# Mutating a minibinder against RimM

The target is ribosome maturation factor RimM from Tropheryma whipplei.

Target sequence: MLLRVGVLLRPYGLHGGLFVSVTTDLPDVRFAVSATLFCSRQLTDASDTCSVLTVRALQKKVGAVTARNRWVIFFEEVRDRTLASTLSGSLLLAEPIEDSRDSELWYDSHLVGMKVTLECRKELGRVVGVEHLPMQDLLVVETKAGSVLLPFVKSIVTSVSDGEIIVNPPGGMFVSQVDSAS

Starting binder sequence: NRERELEQIAVSLITALLLMREGRATPAEERRAFEYARQAKREHGMSNRELLALLRRYGRKYFRRQ

Predicted structure:
């Protein structure tokens, strides 16, 4: 099982650098020099074509580009701008570590049909689809009051097992109105 | 379609903001909130006023006042 740790953006410079949107809460571990990462444009099934990359450096760029702080990553395998350009838009993935709160990568076919239950034991509904955003996935949950979107992130999703997803959304969401929410 | 994208942005942003209020947001979730606000403004041409209206509309759909 691979976890989403970042998204490669446009190339930086002439020597293989890429801007990266960092989605991990453990960047010091995930992007340490010599760390192994996997790179894929999309994951539709288990027969993926992920590239394997070795981190050479991660640099924070302040005020040198646009108005926002930006991260630039370098890989041992990517030494020029032409090759860097081929990786733009790719997901960066990493193997699990025990204390990670990074989003798990689940295939849609494994999630669709799962029951969604609040921590208070109240059934919210079932997963009927998954919407894939660059930085997270959203579950499409069919409830008695209609379909709703629920971010598939560890701050909300506490357990995925045995055909059931247990969730703890922020206060007010779905708790008092499962039967009448729209 | 544009309506679906706006809903996805709104839900993502509202959820992140509520997690931040409760002290449950991770640094990654805070970064995502900023990126979704930027996406609404840059890619959909929304003013701050339009963004607030979007958040209020989808806030009522997904989140009840307590």
């Amino acid at each position: 099982m691979l976890l989403r740790v970042g998204v490669l953006l446009r190339p930086y410079g002439l020597h293989g650098g890429l801007f990266v949107s960092v989605t991990t809460d453990l960047p010091d571990v995930r992007f340490a020099v010599s760390a192994t990462l996997f790179c894929s444009r999309q994951l539709t099934d288990a027969s993926d074509t992920c590239s394997v990359l070795t981190v050479r450096a991660l640099q924070k760029k302040v005020g040198a580009v646009t108005a926002r702080n930006r991260w630039v990553i370098f890989f041992e395998e990517v030494r020029d701008r032409t090759l860097a350009s081929t990786l733009s838009g790719s997901l960066l993935l990493a193997e699990p570590i025990e204390d990670s709160r990074d989003s798990e990568l689940w295939y849609d076919s494994h999630l669709v049909g799962m029951k969604v239950t609040l921590e208070c034991r109240k059934e919210l509904g079932r997963v009927v689809g998954v919407e894939h955003l660059p930085m997270q996935d959203l579950l499409v949950v069919e409830t008695k009051a209609g379909s709703v979107l629920l971010p598939f992130v560890k701050s909300i999703v506490t357990s995925v097992s045995d055909g059931e997803i247990i969730v703890n959304p922020p206060g007010g969401m779905f708790v008092s109105q499962v039967d009448s929410a729209s | 379609n544009r309506e679906r994208e706006l809903e996805q942005i709104a839900v993502s942003l509202i959820t992140a903001l509520l997690l931040m209020r409760e002290g449950r947001a991770t640094p990654a979730e805070e970064r995502r909130a900023f990126e979704y606000a930027r996406q609404a403004k840059r890619e959909h041409g929304m003013s701050n006023r339009e963004l607030l209206a979007l958040l209020r509309r989808y806030g009522r759909k997904y989140f009840r006042r307590q």

All structures and binding effects described here are computed, not measured.

## S12Y/Y62M

In the starting binder, the first reference, S12 hydrogen-bonds to target Q136 and Y62 rests against target V148. With S12Y/Y62M, the modelled interface deteriorates sharply, and the variant is dropped. No reliable pose emerges. Tyrosine may crowd the serine's polar site, or methionine may replace the ring poorly.

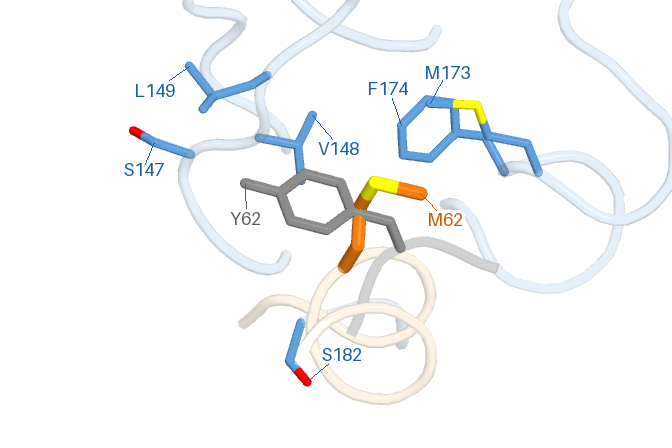
Y62M overlaid on the reference pose near target V148, L149 and F174, with the old side chain gray, the new one orange and target residues blue. Only one of the repeated predictions is pictured each time, with dashes for its possible hydrogen bonds; the discussion ignores those that don't recur across predictions.

## T26R/E29L

Binder T26 grazes target D25, R101 and S155, while E29 hydrogen-bonds to that same serine. The modelled interface deteriorates with T26R/E29L, so the reference stands. The variant's placement is uncertain, but leucine's inability to make the glutamate's hydrogen bond is a plausible cost.

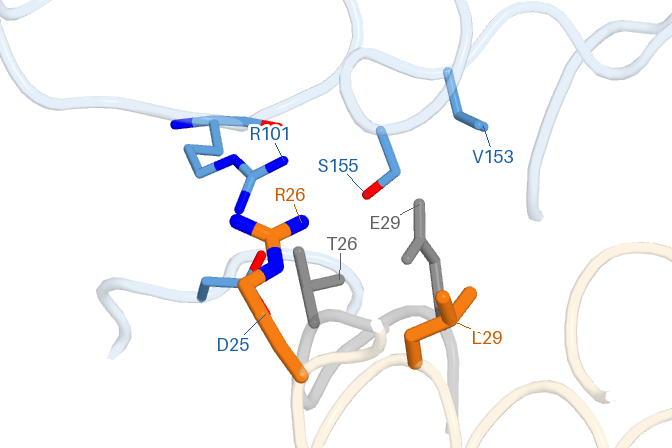
T26R/E29L overlaid on the reference pose, with target D25, R101, V153 and S155.

## Q8R/A28G/F34M

Binder Q8 hydrogen-bonds to target E131 and lies against L133 and L138. Binder A28 touches target T23, and F34 has no stable partner. Q8R/A28G/F34M leaves the modelled interface essentially unchanged and is not kept.

In a shifted pose, R8 forms a salt bridge with target E131 and also reaches L149, while G28 loses its contact. Binder R42 approaches the similarly charged target R70, so gains and losses may cancel.

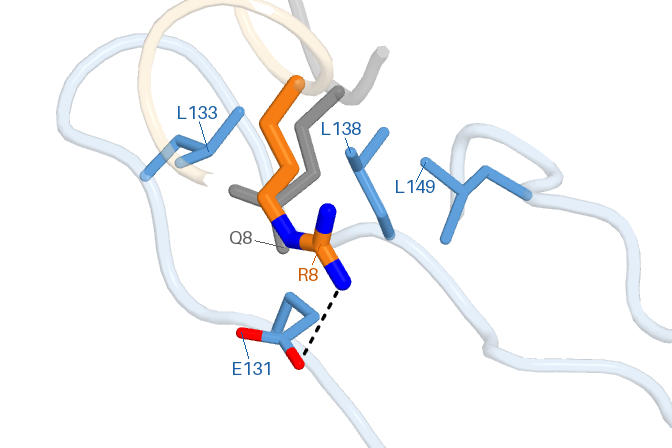
Q8R beside target E131, L133, L138 and L149.

## E7L/V11I

Binder E7 and V11, a turn apart on helix 1, both lean on target L149. Under E7L/V11I the modelled interface deteriorates, and neither mutation is retained. There is no dependable pose to inspect, though the new branched side chains may fit awkwardly around that leucine.

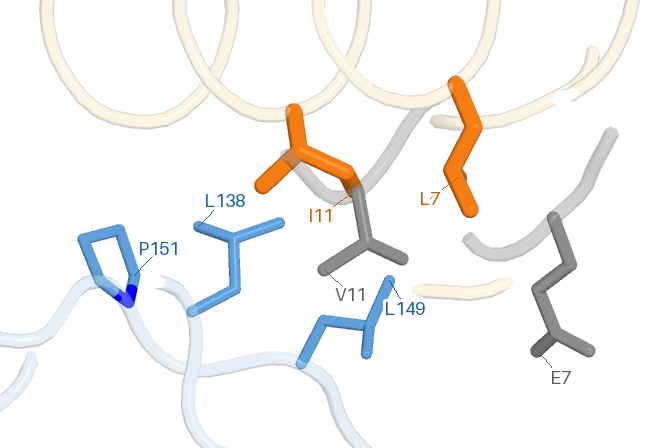
E7L/V11I with target L138, L149 and P151.

## P27R/Y36V/N48H

In binder helix 2, P27 brushes target D25, and Y36 covers target L133, M135 and Q136. Binder N48, in helix 3, makes no lasting contact. P27R/Y36V/N48H improves the modelled interface and becomes the reference.

V36 keeps only target M135, and neither R27 nor H48 engages the target. The pose shifts, letting binder R32 hydrogen-bond to the target M135 backbone and bringing binder E29 and Y62 against target V153 and M173, respectively. Removing the bulky ring may let the binder settle, although no mutation is tested alone.

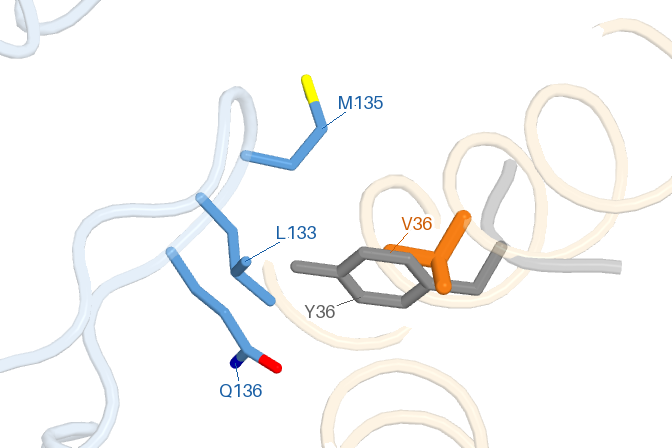
Y36V near target L133, M135 and Q136.

## V11I/L19F/A25I

Binder V11 sits against target L149 and P151, and L19 against target S155, I156 and P170. Binder loop residue A25 skims target S155. The modelled interface deteriorates greatly with V11I/L19F/A25I, which is discarded. The variant cannot be placed reliably. All three side chains grow, suggesting crowding, and V11I is shared with an earlier setback.

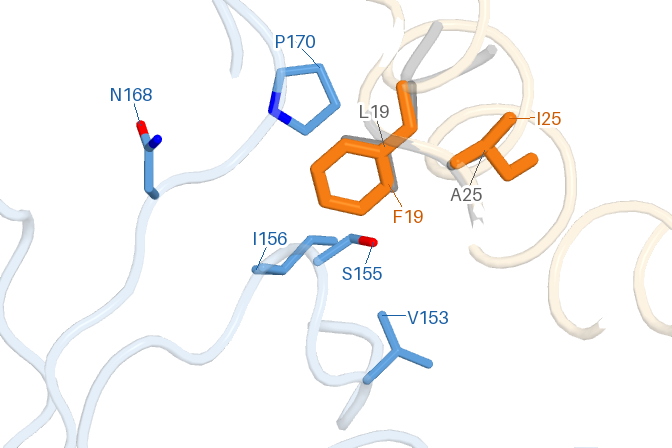
L19F and A25I overlaid on the reference pose near target S155, I156 and P170.

## T15S/R38A

T15, in binder helix 1, nestles among target P151, I156 and P170, whereas R38 in helix 2 has no regular partner. T15S/R38A leaves the modelled interface about level, and the reference stays. The binder adopts a different pose, with S15 disengaged and A38 touching target S176, so this says little about serine's fit in the original site.

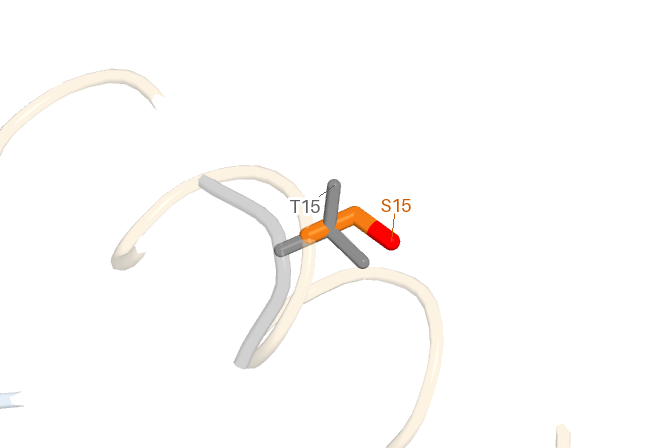
T15S, with the reference binder laid onto the new pose.

## I14G/E30M/R64P

Binder I14 and E30 make no consistent target contact, and R64, in the tail, only grazes target S176. With I14G/E30M/R64P the modelled interface improves, and all three mutations carry forward.

G14 and M30 remain unengaged, P64 brushes target G172, and binder F63 loses its contact with that glycine. These contacts do not explain the gain, though proline might usefully stiffen the tail.

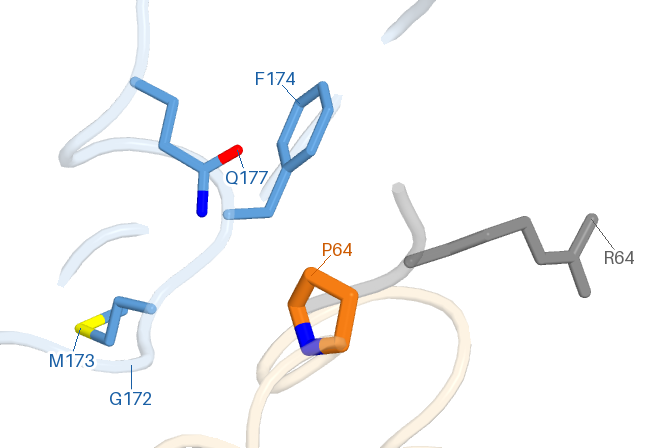
R64P near target G172, M173 and F174, with the reference binder laid onto the new pose.

## R27S/F34R

On binder helix 2, R27 has no stable partner and F34 just reaches target R68. R27S/F34R makes the modelled interface deteriorate severely and is set aside. Neither new residue holds a target contact, and contacts are even gained elsewhere, leaving the cause unclear. Losing a large nonpolar side chain at position 34 may matter.

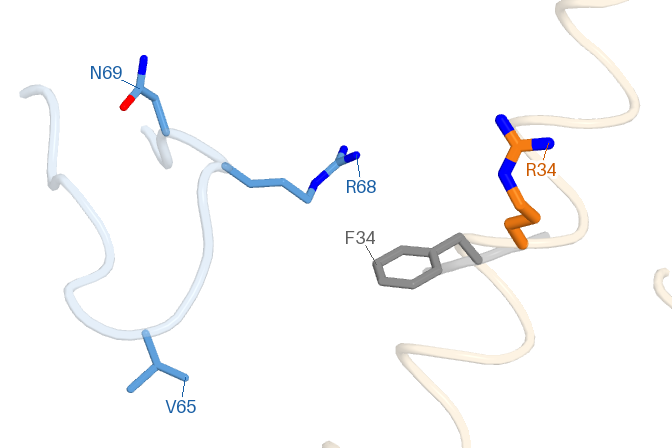
F34R with target V65, R68 and N69.

## R4K/F34V

Binder R4 forms a salt bridge with target E131 and lies along L149, while binder F34 lightly touches target R68. The modelled interface deteriorates markedly under R4K/F34V, leaving the reference in place.

K4 preserves the salt bridge but loses target L149, and V34 makes no lasting contact. Arginine's broad tip may offer packing that lysine cannot. Alternatively, position 34 may need a large nonpolar residue, which would fit the earlier tolerance of methionine.

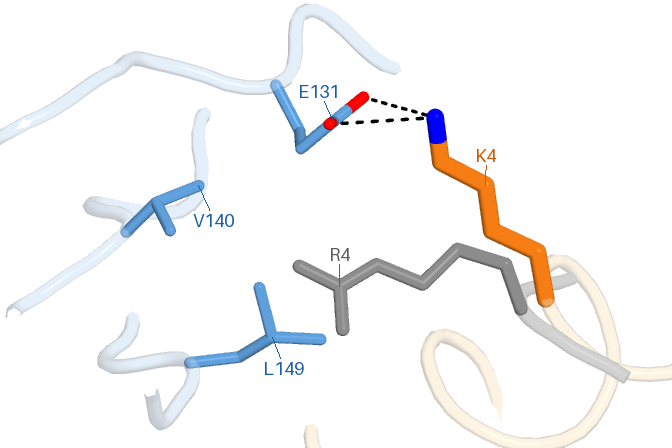
R4K beside target E131, V140 and L149.

## L18Q/E43K

Binder L18, in helix 1, rests on target P170, and E43, in helix 2, has no persistent contact. The modelled interface improves with L18Q/E43K, making it the reference.

Q18 still meets the proline, and K43 stays unengaged. Binder R24 gains a hydrogen bond to the target P169 backbone and F63 reaches target P170, while binder L19 loses target S155. Glutamine may suit a partly exposed edge, but the charge reversal could also contribute.

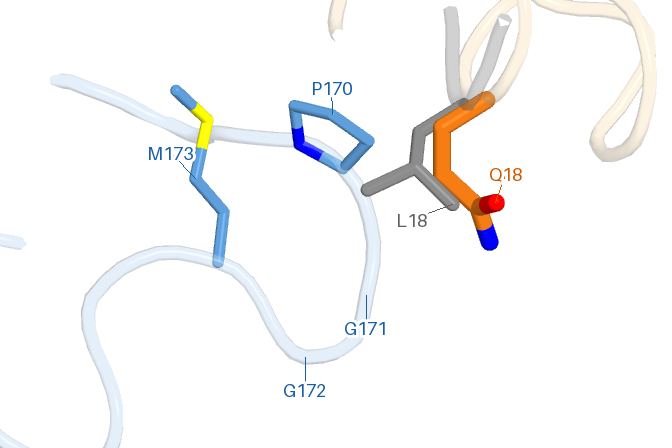
L18Q near target P170, G171, G172 and M173.

## Q18Y/Y62F

Binder Q18 touches target P170. Binder Y62 now lies against target V148, L149 and F174, hydrogen-bonds to the L149 backbone, and pairs its own backbone with that of F174. With Q18Y/Y62F, the modelled interface deteriorates steeply, and the pair is rejected.

The pose is different, with Y18 on target M135 and F62 disengaged. The missing hydroxyl at position 62 is a likely cost, though added bulk at 18 could also displace the binder.

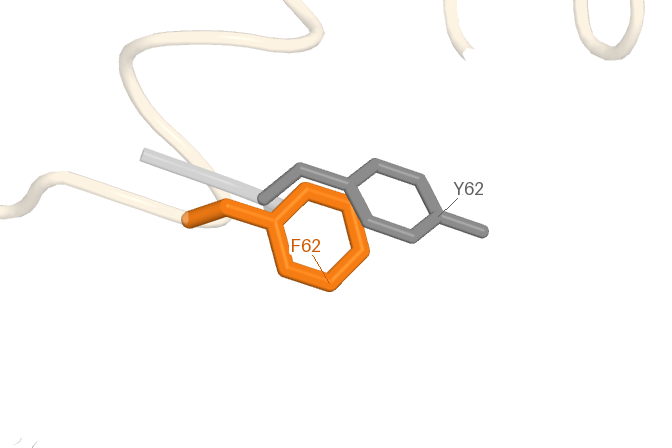
Y62F, with the reference binder superimposed on the new pose.

## Q8R/T26S/F63R

Binder Q8 hydrogen-bonds to target E131, T26 skims target S155, and F63 lies on target P170 and M173. Q8R/T26S/F63R brings a large deterioration of the modelled interface and is not adopted. No trustworthy pose results. Since Q8R was tolerated in another combination, suspicion falls on F63R, which offers a charge to a nonpolar patch.

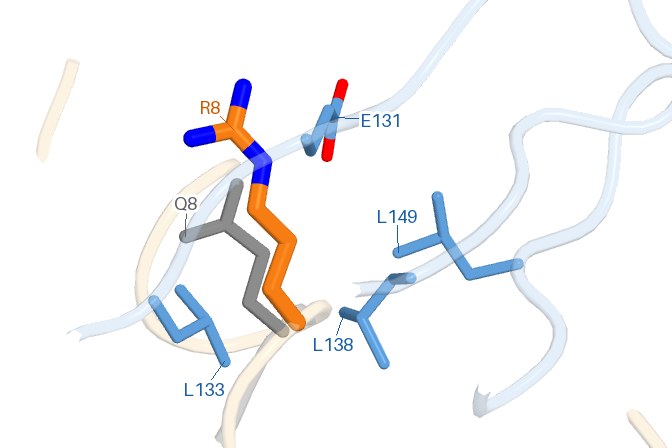
Q8R overlaid on the reference pose near target E131, L133, L138 and L149.

## T15M/E22D/Y62I

Binder T15 contacts target P151, P170 and M173. Binder E22 touches target P170 and hydrogen-bonds to the G171 backbone, while binder Y62 spans target V148, L149 and F174. The modelled interface deteriorates heavily with T15M/E22D/Y62I, so the reference holds.

The binder sits differently, and none of the new residues keeps a steady contact. Methionine may be too long, aspartate too short, or isoleucine a poor substitute for a ring and hydroxyl.

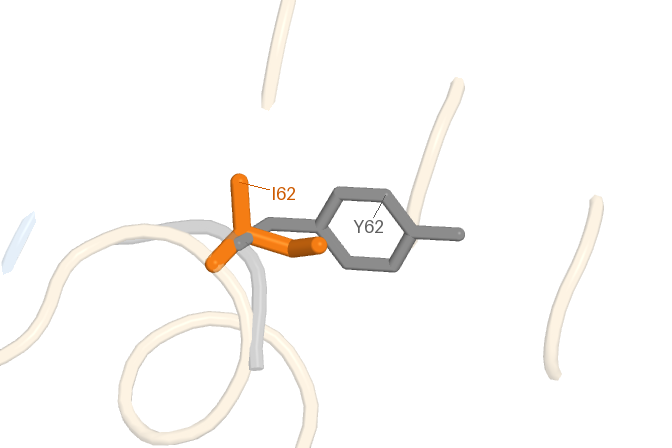
Y62I, with the reference binder laid onto the new pose.

## R24S/E29Q/E35S

Binder loop residue R24 hydrogen-bonds to the backbone of target S155, N168 and P169. Binder E29 also bonds to S155, and E35 leans on target M135. After R24S/E29Q/E35S, the modelled interface deteriorates strongly, and the variant is dropped.

All three positions disengage, the pose shifts, and helix 1 loses some packing. Serine probably cannot span the backbone groups that arginine links, though the other mutations may share responsibility.

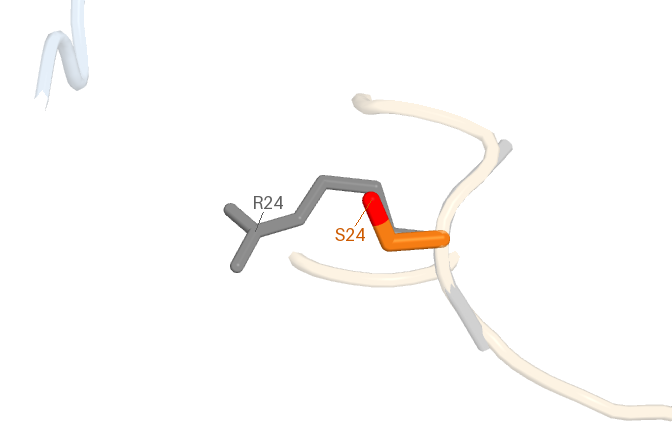
R24S, with the reference binder superimposed on the new pose.

## S12A/L51F/F63R

Binder S12 hydrogen-bonds to target Q136, L51 in helix 3 has no regular target partner, and F63 covers target P170 and M173. The modelled interface deteriorates sharply with S12A/L51F/F63R, which is not kept. The pose is unresolved. Alanine lacks the bonding hydroxyl, and F63R again accompanies a large setback, but their effects cannot be separated from that of L51F.

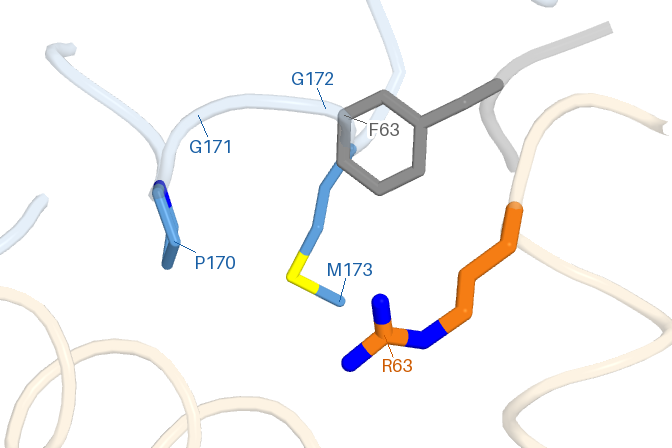
F63R near target P170, G171, G172 and M173.

## The resulting design

The best design is the reference established by L18Q/E43K, which carries I14G/L18Q/P27R/E30M/Y36V/E43K/N48H/R64P. Its modelled interface is greatly improved over the start and is predicted with confidence.

Final binder sequence: NRERELEQIAVSLGTALQLMREGRATRAEMRRAFEVARQAKRKHGMSHRELLALLRRYGRKYFPRQ

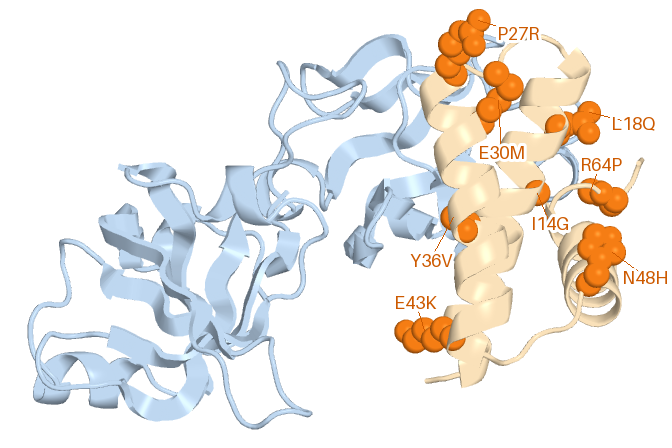
The whole final complex, with the target pale blue, the binder pale orange and side chains that differ from the start as orange spheres.

## What RimM wants from a binder

The predictions favor close packing over target L149, P151, I156, P170 and M173, supplied by modestly sized binder V11, T15 and L19 and aromatic Y62 and F63. Around this patch, they favor polar groups with suitable reach: binder R4 and Q8 for target E131, S12 for target Q136, and E29 for target S155. Binder E22, R24 and Y62 add hydrogen bonds to the target backbone.

The predicted gains come with changes at the margins or outside the interface, including a smaller residue at binder position 36, glutamine at 18 and proline at 64. The models argue against extra bulk at 11, 12 and 19, shorter side chains at 4, 22 and 24, arginine at 63, arginine or valine at 34, and replacing Y62 or E29. Because every variant combines mutations, each of these preferences remains an inference.